Designing a minibinder for a DUF3293 domain-containing protein

The target is a DUF3293 domain-containing protein from Saprospiraceae bacterium.

Target sequence: MDDSYRPIDERLLEAFRQTTYRIFDPPVEIRIGQPNAELDALLLRLSRQNWFFITAWNPGARPLSEADNRRRQRTLLDGLRREDWTVLSGESVADAGDWPPEPSYWVAGAGREAAIAWGRKFGQAAVVFGTLYRRPELLWLQ

Starting binder sequence: SWEARVAELPPDDARKFRAALAVAPDKDEASARELIDRFMEIRRRARASEGSEEEKNQRFRQKLYDVVAELQQ

The two are predicted to dock like this:
Amino acid sequence: MDDSYRPIDERLLEAFRQTTYRIFDPPVEIRIGQPNAELDALLLRLSRQNWFFITAWNPGARPLSEADNRRRQRTLLDGLRREDWTVLSGESVADAGDWPPEPSYWVAGAGREAAIAWGRKFGQAAVVFGTLYRRPELLWLQ
Amino acid sequence: SWEARVAELPPDDARKFRAALAVAPDKDEASARELIDRFMEIRRRARASEGSEEEKNQRFRQKLYDVVAELQQ
């Protein structure tokens, strides 16, 4: 009965779609569903075809202390660096503007299944995934 | 001109070409002309191949990736 669909999921999903996912260096701004030549060029320079965008910050969109979030981010980064992937620093910035930017990582060389597994491992409601020449998509994990 | 040929492409294909050009080691007129020639031939072969539209598009994307990777060596 009460384990079915909930309205909060719709609000979170819309909020994630109304977000800019930034790579700091080189500067690239990613939007869900938007073609992106700069992102395609980055993937080509790196000889990668798949990517995802992930954070360990505030799992399930529930706030944690800054210290807890930084510890979670260190754990995430350490784990990502053990893989044969490219990892670049970035942030997500919601359009609404009243939520602080969340530190994040753009990860290339990893397929869709890896994106799902890592997002779930760090308790995230969603991750962003994409493939060279394709539009970025939001993967809902809950 | 190569710019005119790019302008005649569907928007998604024009974006793919611009991304390839952005990473190419040389961007002079002769190099860009060679790149658009290769791009158009890859596109032509993929569109003439068997399968669904998505299968043709995937072959185009993969071949284009391979060509660009070669240019960056």

All structures and binding outcomes here are computational predictions, and none has been measured.

Trial 1. Problem: Should I prioritize a binder carrying p.Phe39Gln and p.Tyr65Leu? Solution: No, it is predicted to bind worse than the parent, meaning the best design so far. The mutations replace aromatic side chains in the binder's third and fourth helices. Neither design has a reliably modelled position on the target, so contacts cannot explain the drop. The starting design stays as the parent.

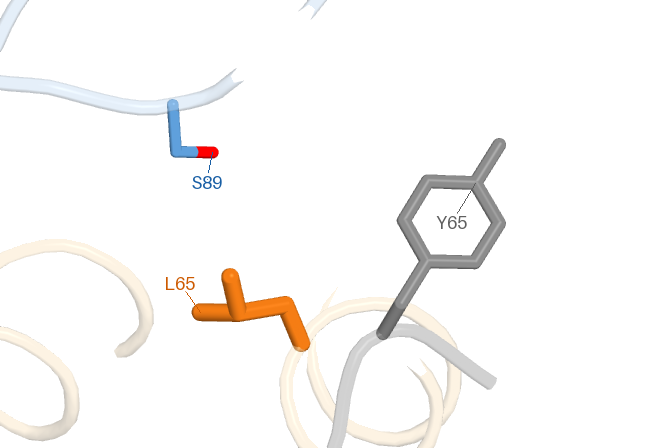
Close-up of p.Tyr65Leu with target Ser89, the old binder laid onto the new pose, showing the old side chain in gray, the new one in orange and the target in blue. Each close-up shows one of several predicted models, with close polar atoms joined by dashes; the description keeps to bonds found in a majority of the models.

Trial 2. Problem: Would p.Tyr65Phe make the binder worse or better? Solution: Better, by prediction. A credible complex now appears, with the binder's Phe65 resting against target loop residues Ser47, Gln49 and Leu132. Phenylalanine keeps tyrosine's ring but lacks its hydroxyl, which may be too bulky or too costly to bury here. The mutation is carried forward.

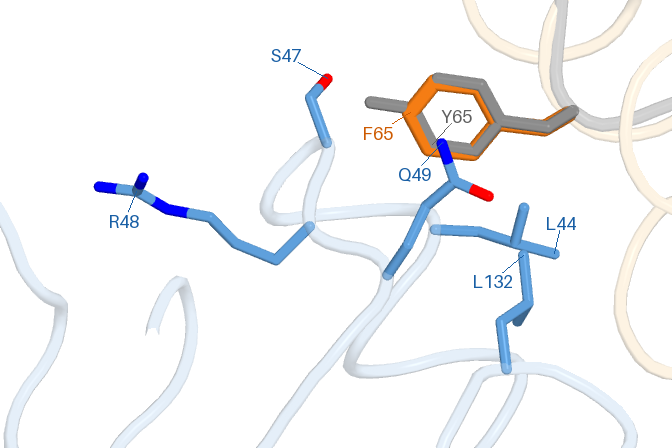
Close-up of p.Tyr65Phe with target Leu44, Ser47, Arg48, Gln49 and Leu132.

Trial 3. Problem: Suppose p.Lys16Gln is introduced. What happens to binding? Solution: It is expected to weaken sharply. Lys16, in the binder's second helix, lies against target Tyr133, whereas the glutamine variant cannot be placed with confidence. Lysine's long carbon chain and positive tip both suit an aromatic neighbor, and shorter, neutral glutamine may be a poor substitute. The parent keeps Lys16.

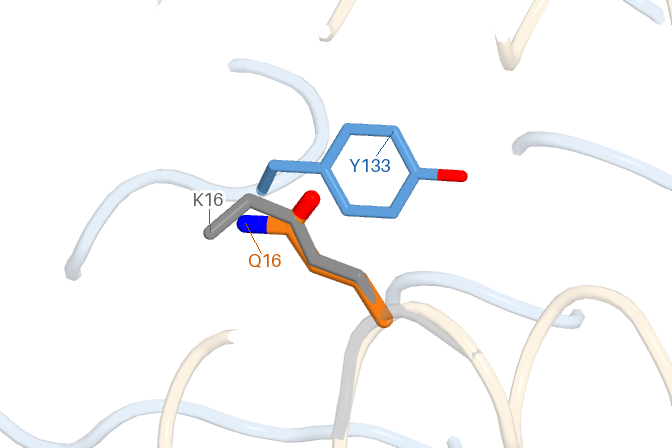
Close-up of p.Lys16Gln with target Tyr133.

Trial 4. Problem: Plainly, does combining p.Leu64Val with p.Gln72Asp help or harm? Solution: It harms predicted binding badly. In the parent's fourth helix, Leu64 meets target Tyr133, while Gln72 only grazes target Leu44, Arg45 and Ser47. The variant has no dependable binding position. Valine has less reach than leucine, and both new residues are less comfortable in a helix, but either mutation could be responsible. Both are dropped.

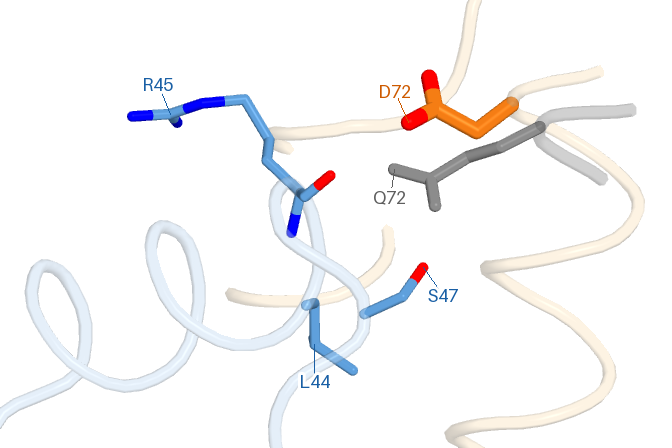
Close-up of p.Gln72Asp with target Leu44, Arg45 and Ser47.

Trial 5. Problem: With p.Glu3Gln and p.Ile36Phe, how does the binder fare against the parent? Solution: It is predicted to bind far better. These positions, in the binder's first and third helices, make no consistent contact with the target before or after, so the contacts leave the gain unexplained. An effect on the binder's own fold or charge is possible, but neither mutation can be credited separately. Both join the parent.

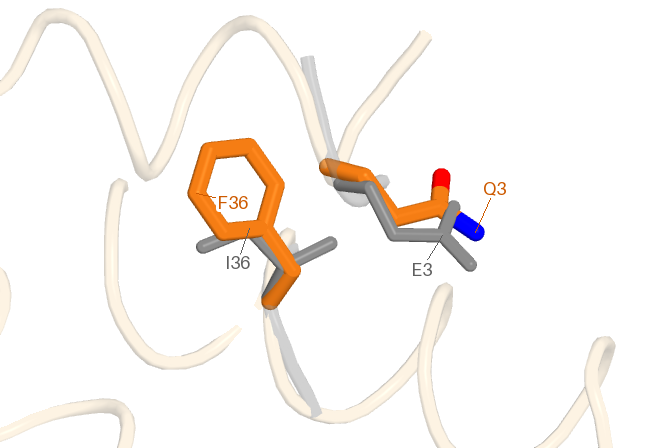
Close-up of p.Glu3Gln and p.Ile36Phe, with no target residue near enough to be drawn.

Trial 6. Problem: Does p.Val23Glu deserve priority when choosing binders to make? Solution: No, predicted binding falls steeply. Val23, in the binder's second helix, nestles against Ala41, Leu44 and Arg45 on a target helix. With glutamate, the modelled complex becomes uncertain. An acid might seem a good partner for Arg45, but this spot probably needs a nonpolar group against the alanine and leucine. Val23 stays.

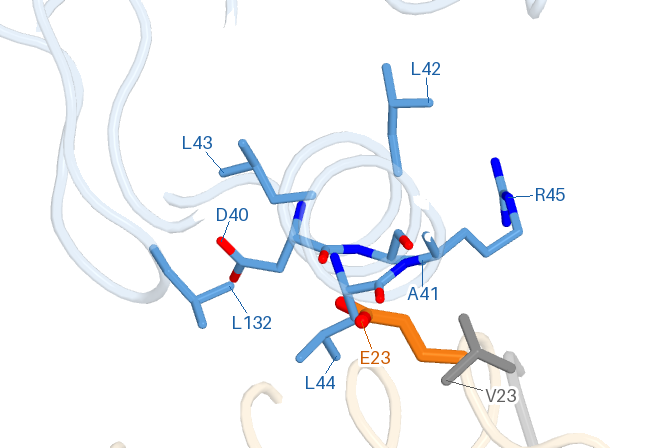
Close-up of p.Val23Glu, laid onto the parent's pose, with target residues including Ala41, Leu44 and Arg45.

Trial 7. Problem: Hypothetically, is a binder with p.Asp12Glu and p.Phe65Gln worse or better? Solution: Much worse, in the prediction. The parent's Asp12, in the second helix, just brushes target Arg135, while its Phe65 sits against target Ser47, Gln49 and Leu132. The variant finds no convincing placement. Trading the ring for a polar amide is the likelier cause, although this pair does not isolate it. Neither mutation is kept.

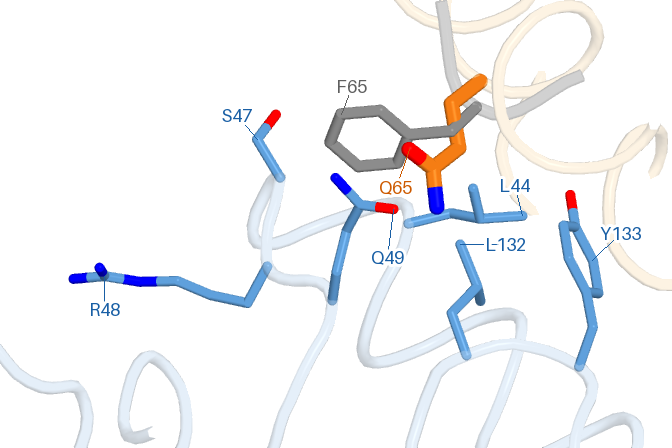
Close-up of p.Phe65Gln, laid onto the parent's pose, with target residues including Ser47, Gln49 and Leu132.

Trial 8. Problem: What happens if p.Phe65Tyr restores the binder's original residue? Solution: Binding is expected to weaken greatly. The contacts of Phe65 with target Ser47, Gln49 and Leu132 give way to a complex that cannot be modelled reliably. This mirrors trial 2 and suggests that the hydroxyl remains unwelcome even with Gln3 and Phe36 in the binder. The parent retains Phe65.

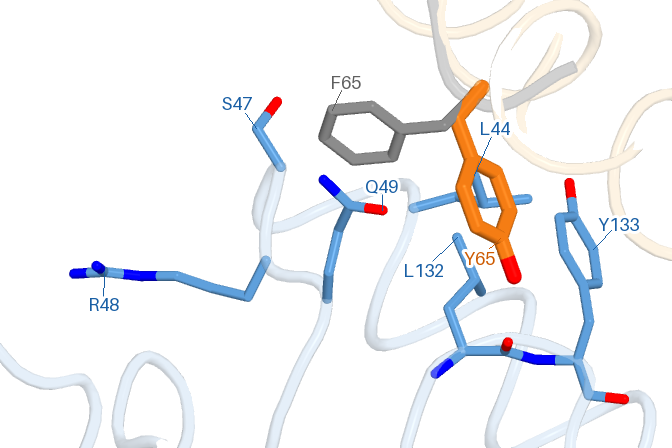
Close-up of p.Phe65Tyr, laid onto the parent's pose, with target residues including Ser47, Gln49 and Leu132.

Trial 9. Problem: Do p.Val23Thr and p.Gln62Gly together help or harm? Solution: They do substantial harm to predicted binding. The parent's Val23 touches target Ala41, Leu44 and Arg45, and its Gln62 skims target Gln49, but the variant's position is unresolved. Threonine puts a hydroxyl where valine has a methyl, while glycine may loosen the binder's fourth helix. Either could account for the loss, and both are discarded.

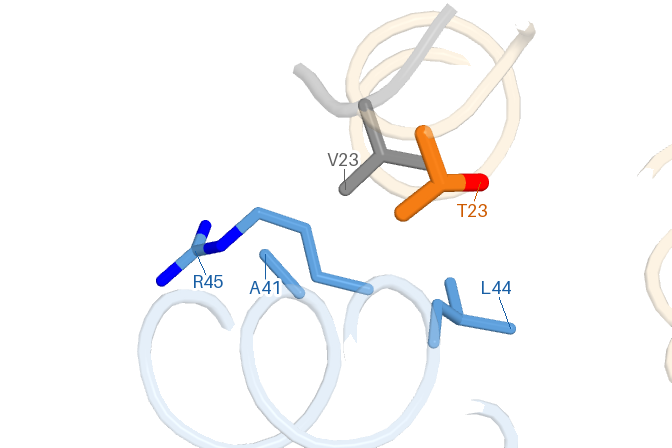
Close-up of p.Val23Thr with target Ala41, Leu44 and Arg45.

Trial 10. Problem: Were the binder to carry p.Arg15Phe, how would it compare with the parent? Solution: It is predicted to bind far worse. Arg15, in the binder's second helix, leans on target Pro35 and lies near the like charge of target Arg135. Phenylalanine would remove that possible repulsion, yet no trustworthy complex emerges. Perhaps the site needs a flexible, polar side chain, though the contacts do not settle this. Arg15 remains.

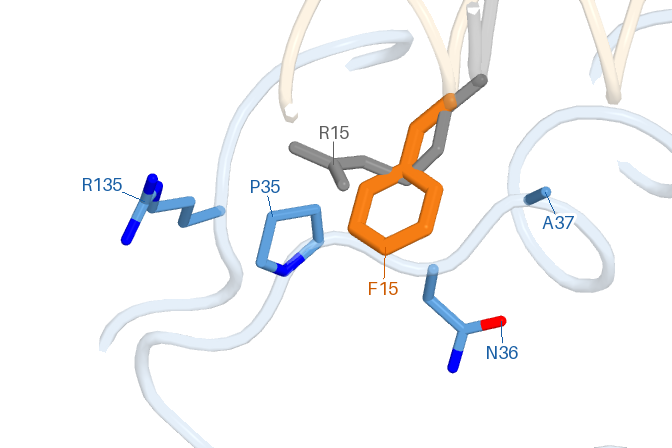
Close-up of p.Arg15Phe with target Pro35, Asn36, Ala37 and Arg135.

Trial 11. Problem: Should p.Lys16Glu be a priority? Solution: No, computed binding drops a long way. The parent's Lys16 contacts target Tyr133, while the glutamate variant has no well-defined place on the target. Neutral glutamine and negative glutamate both fare badly, which suggests that lysine's length, its positive charge or both matter beside this ring. The parent is unchanged.

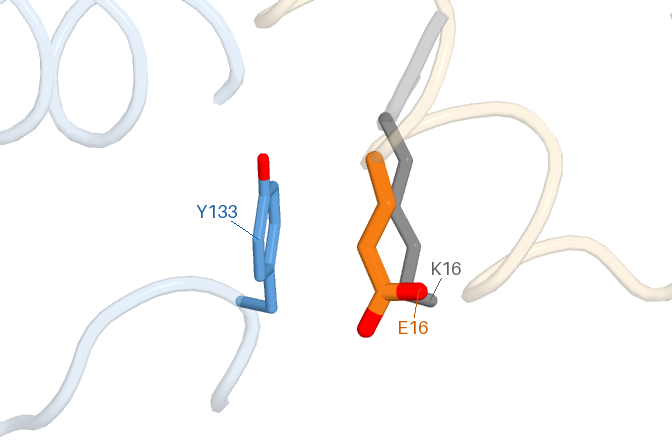
Close-up of p.Lys16Glu with target Tyr133.

Trial 12. Problem: Would p.Val23Ser leave the binder worse or better? Solution: Far worse, by prediction. The binder's Ser23 still reaches target Leu44 but loses valine's contacts with target Ala41 and Arg45. The binder's Arg15 also no longer sits close to target Arg135, which is evidently not enough to compensate. Alongside the glutamate and threonine variants, this points to a need for nonpolar bulk at position 23. Valine is retained.

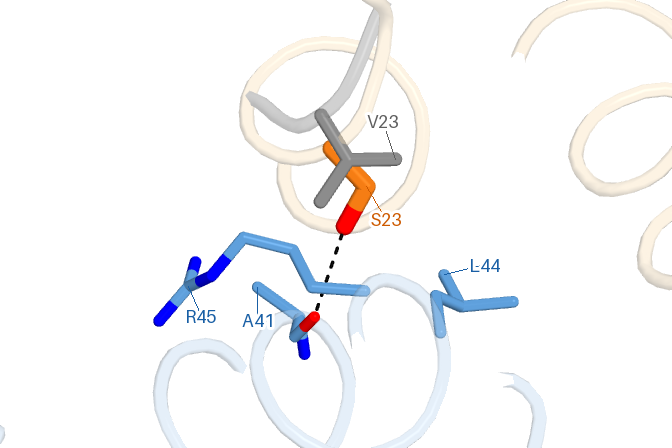
Close-up of p.Val23Ser with target Ala41, Leu44 and Arg45.

Trial 13. Problem: Suppose the binder gains p.Ala19Ile. What becomes of its binding? Solution: It is expected to improve. Ala19, one helical turn from the binder's Val23, touches only target Asp40, whereas isoleucine spans target Ala37, Asp40 and Ala41. The larger side chain probably fills space over the two small alanines. The binder's Arg15 also leaves target Pro35 and Arg135 and forms a salt bridge with target Asp40, so a better charge pairing may contribute. This variant becomes the parent.

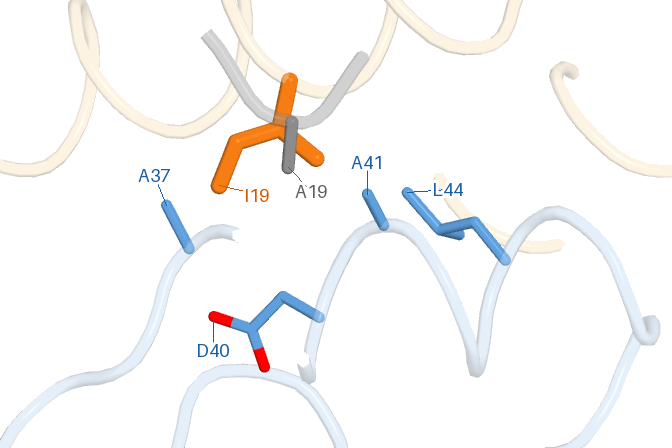
Close-up of p.Ala19Ile with target Ala37, Asp40, Ala41 and Leu44.

Trial 14. Problem: Is the pairing of p.Leu64Lys and p.Phe65Met a help or a harm? Solution: A severe harm, according to the prediction. The parent's Leu64 contacts target Tyr133, and its Phe65 now fits against target Ser47, Arg48, Gln49 and Leu132. The variant cannot be docked with any certainty. Lysine adds charge at a nonpolar position and methionine gives up the flat, rigid ring, but their effects cannot be separated. Neither is carried forward.

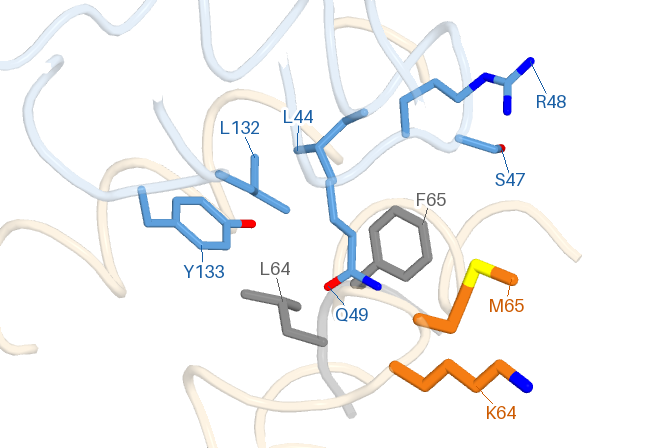
Close-up of p.Leu64Lys and p.Phe65Met, laid onto the parent's pose, with target residues including Ser47, Arg48, Gln49, Leu132 and Tyr133.

Trial 15. Problem: How does a binder carrying p.Arg61Ile fare relative to the parent? Solution: It is predicted to bind better. Arg61, in the binder's fourth helix, rests on target Tyr133 but brings its positive charge near target Arg134. Isoleucine instead settles against target Gln49 and Leu132, which the binder's Phe65 also touches. The gain plausibly comes from easing repulsion and extending the nonpolar contact around Leu132. Ile61 enters the parent.

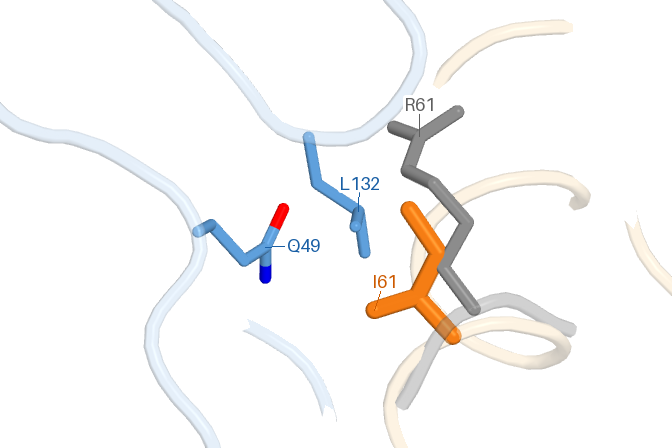
Close-up of p.Arg61Ile with target Gln49 and Leu132, the old binder laid onto the new pose.

Trial 16. Problem: Is p.Leu64Arg worth prioritizing? Solution: No, predicted binding declines sharply. In this parent, Leu64 lies against target Leu44, and with arginine the binder's placement becomes unreliable. A long, charged side chain is probably a poor replacement in a leucine-to-leucine contact. The earlier valine and lysine variants are consistent with a preference for leucine, although each carries a second mutation. Leu64 stays.

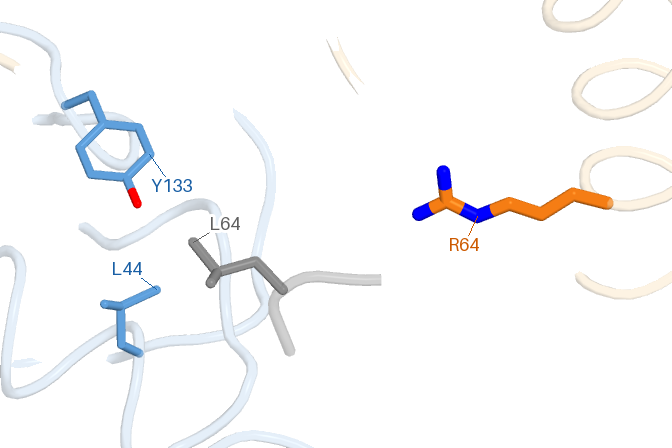
Close-up of p.Leu64Arg, laid onto the parent's pose, with target Leu44 and Tyr133.

The best design overall comes from trial 15 and carries p.Glu3Gln, p.Ala19Ile, p.Ile36Phe, p.Arg61Ile and p.Tyr65Phe. It is predicted to bind far better than the starting design, with a confidently modelled interface.

Final binder sequence: SWQARVAELPPDDARKFRIALAVAPDKDEASARELFDRFMEIRRRARASEGSEEEKNQRFIQKLFDVVAELQQ

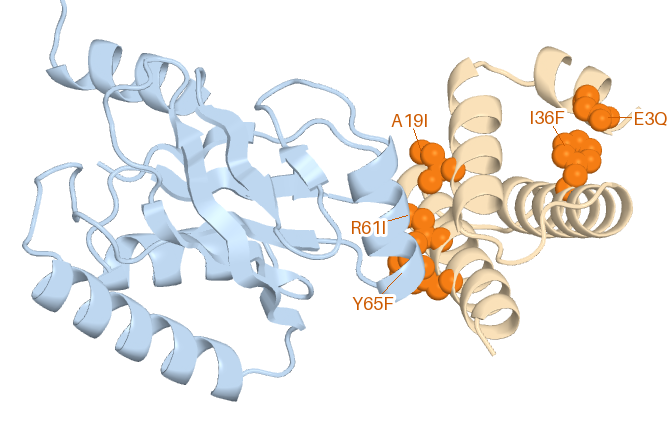
The whole final complex, with the target in pale blue, the binder in pale orange and the side chains that differ from the start as orange spheres.

For this target, the predictions favor a largely nonpolar surface on the binder's second and fourth helices. On the second, Ile19 covers target Ala37, Asp40 and Ala41, and Val23 covers target Ala41, Leu44 and Arg45, both with branched hydrocarbon side chains. On the fourth, Ile61 meets target Gln49 and Leu132, Leu64 meets target Leu44, and Phe65 sets an unsubstituted ring among target Leu44, Ser47, Arg48, Gln49 and Leu132.

A few polar side chains complete the modelled interface. The binder's Arg15 pairs with target Asp40, and its Lys16 lies against target Tyr133, so both positions appear to suit long, positive residues. Its Gln58 forms a hydrogen bond with target Gln49, though no trial tests that position. Gln3 and Phe36 are favored as a pair, without making steady contact.

The predictions argue against polar or charged residues at binder position 23, tyrosine at 65, arginine at 61 or 64, phenylalanine at 15, and glutamine or glutamate at 16. They favor keeping the nonpolar contacts well filled and placing positive charge where the target offers an acid or an aromatic ring, away from its Arg134 and Arg135.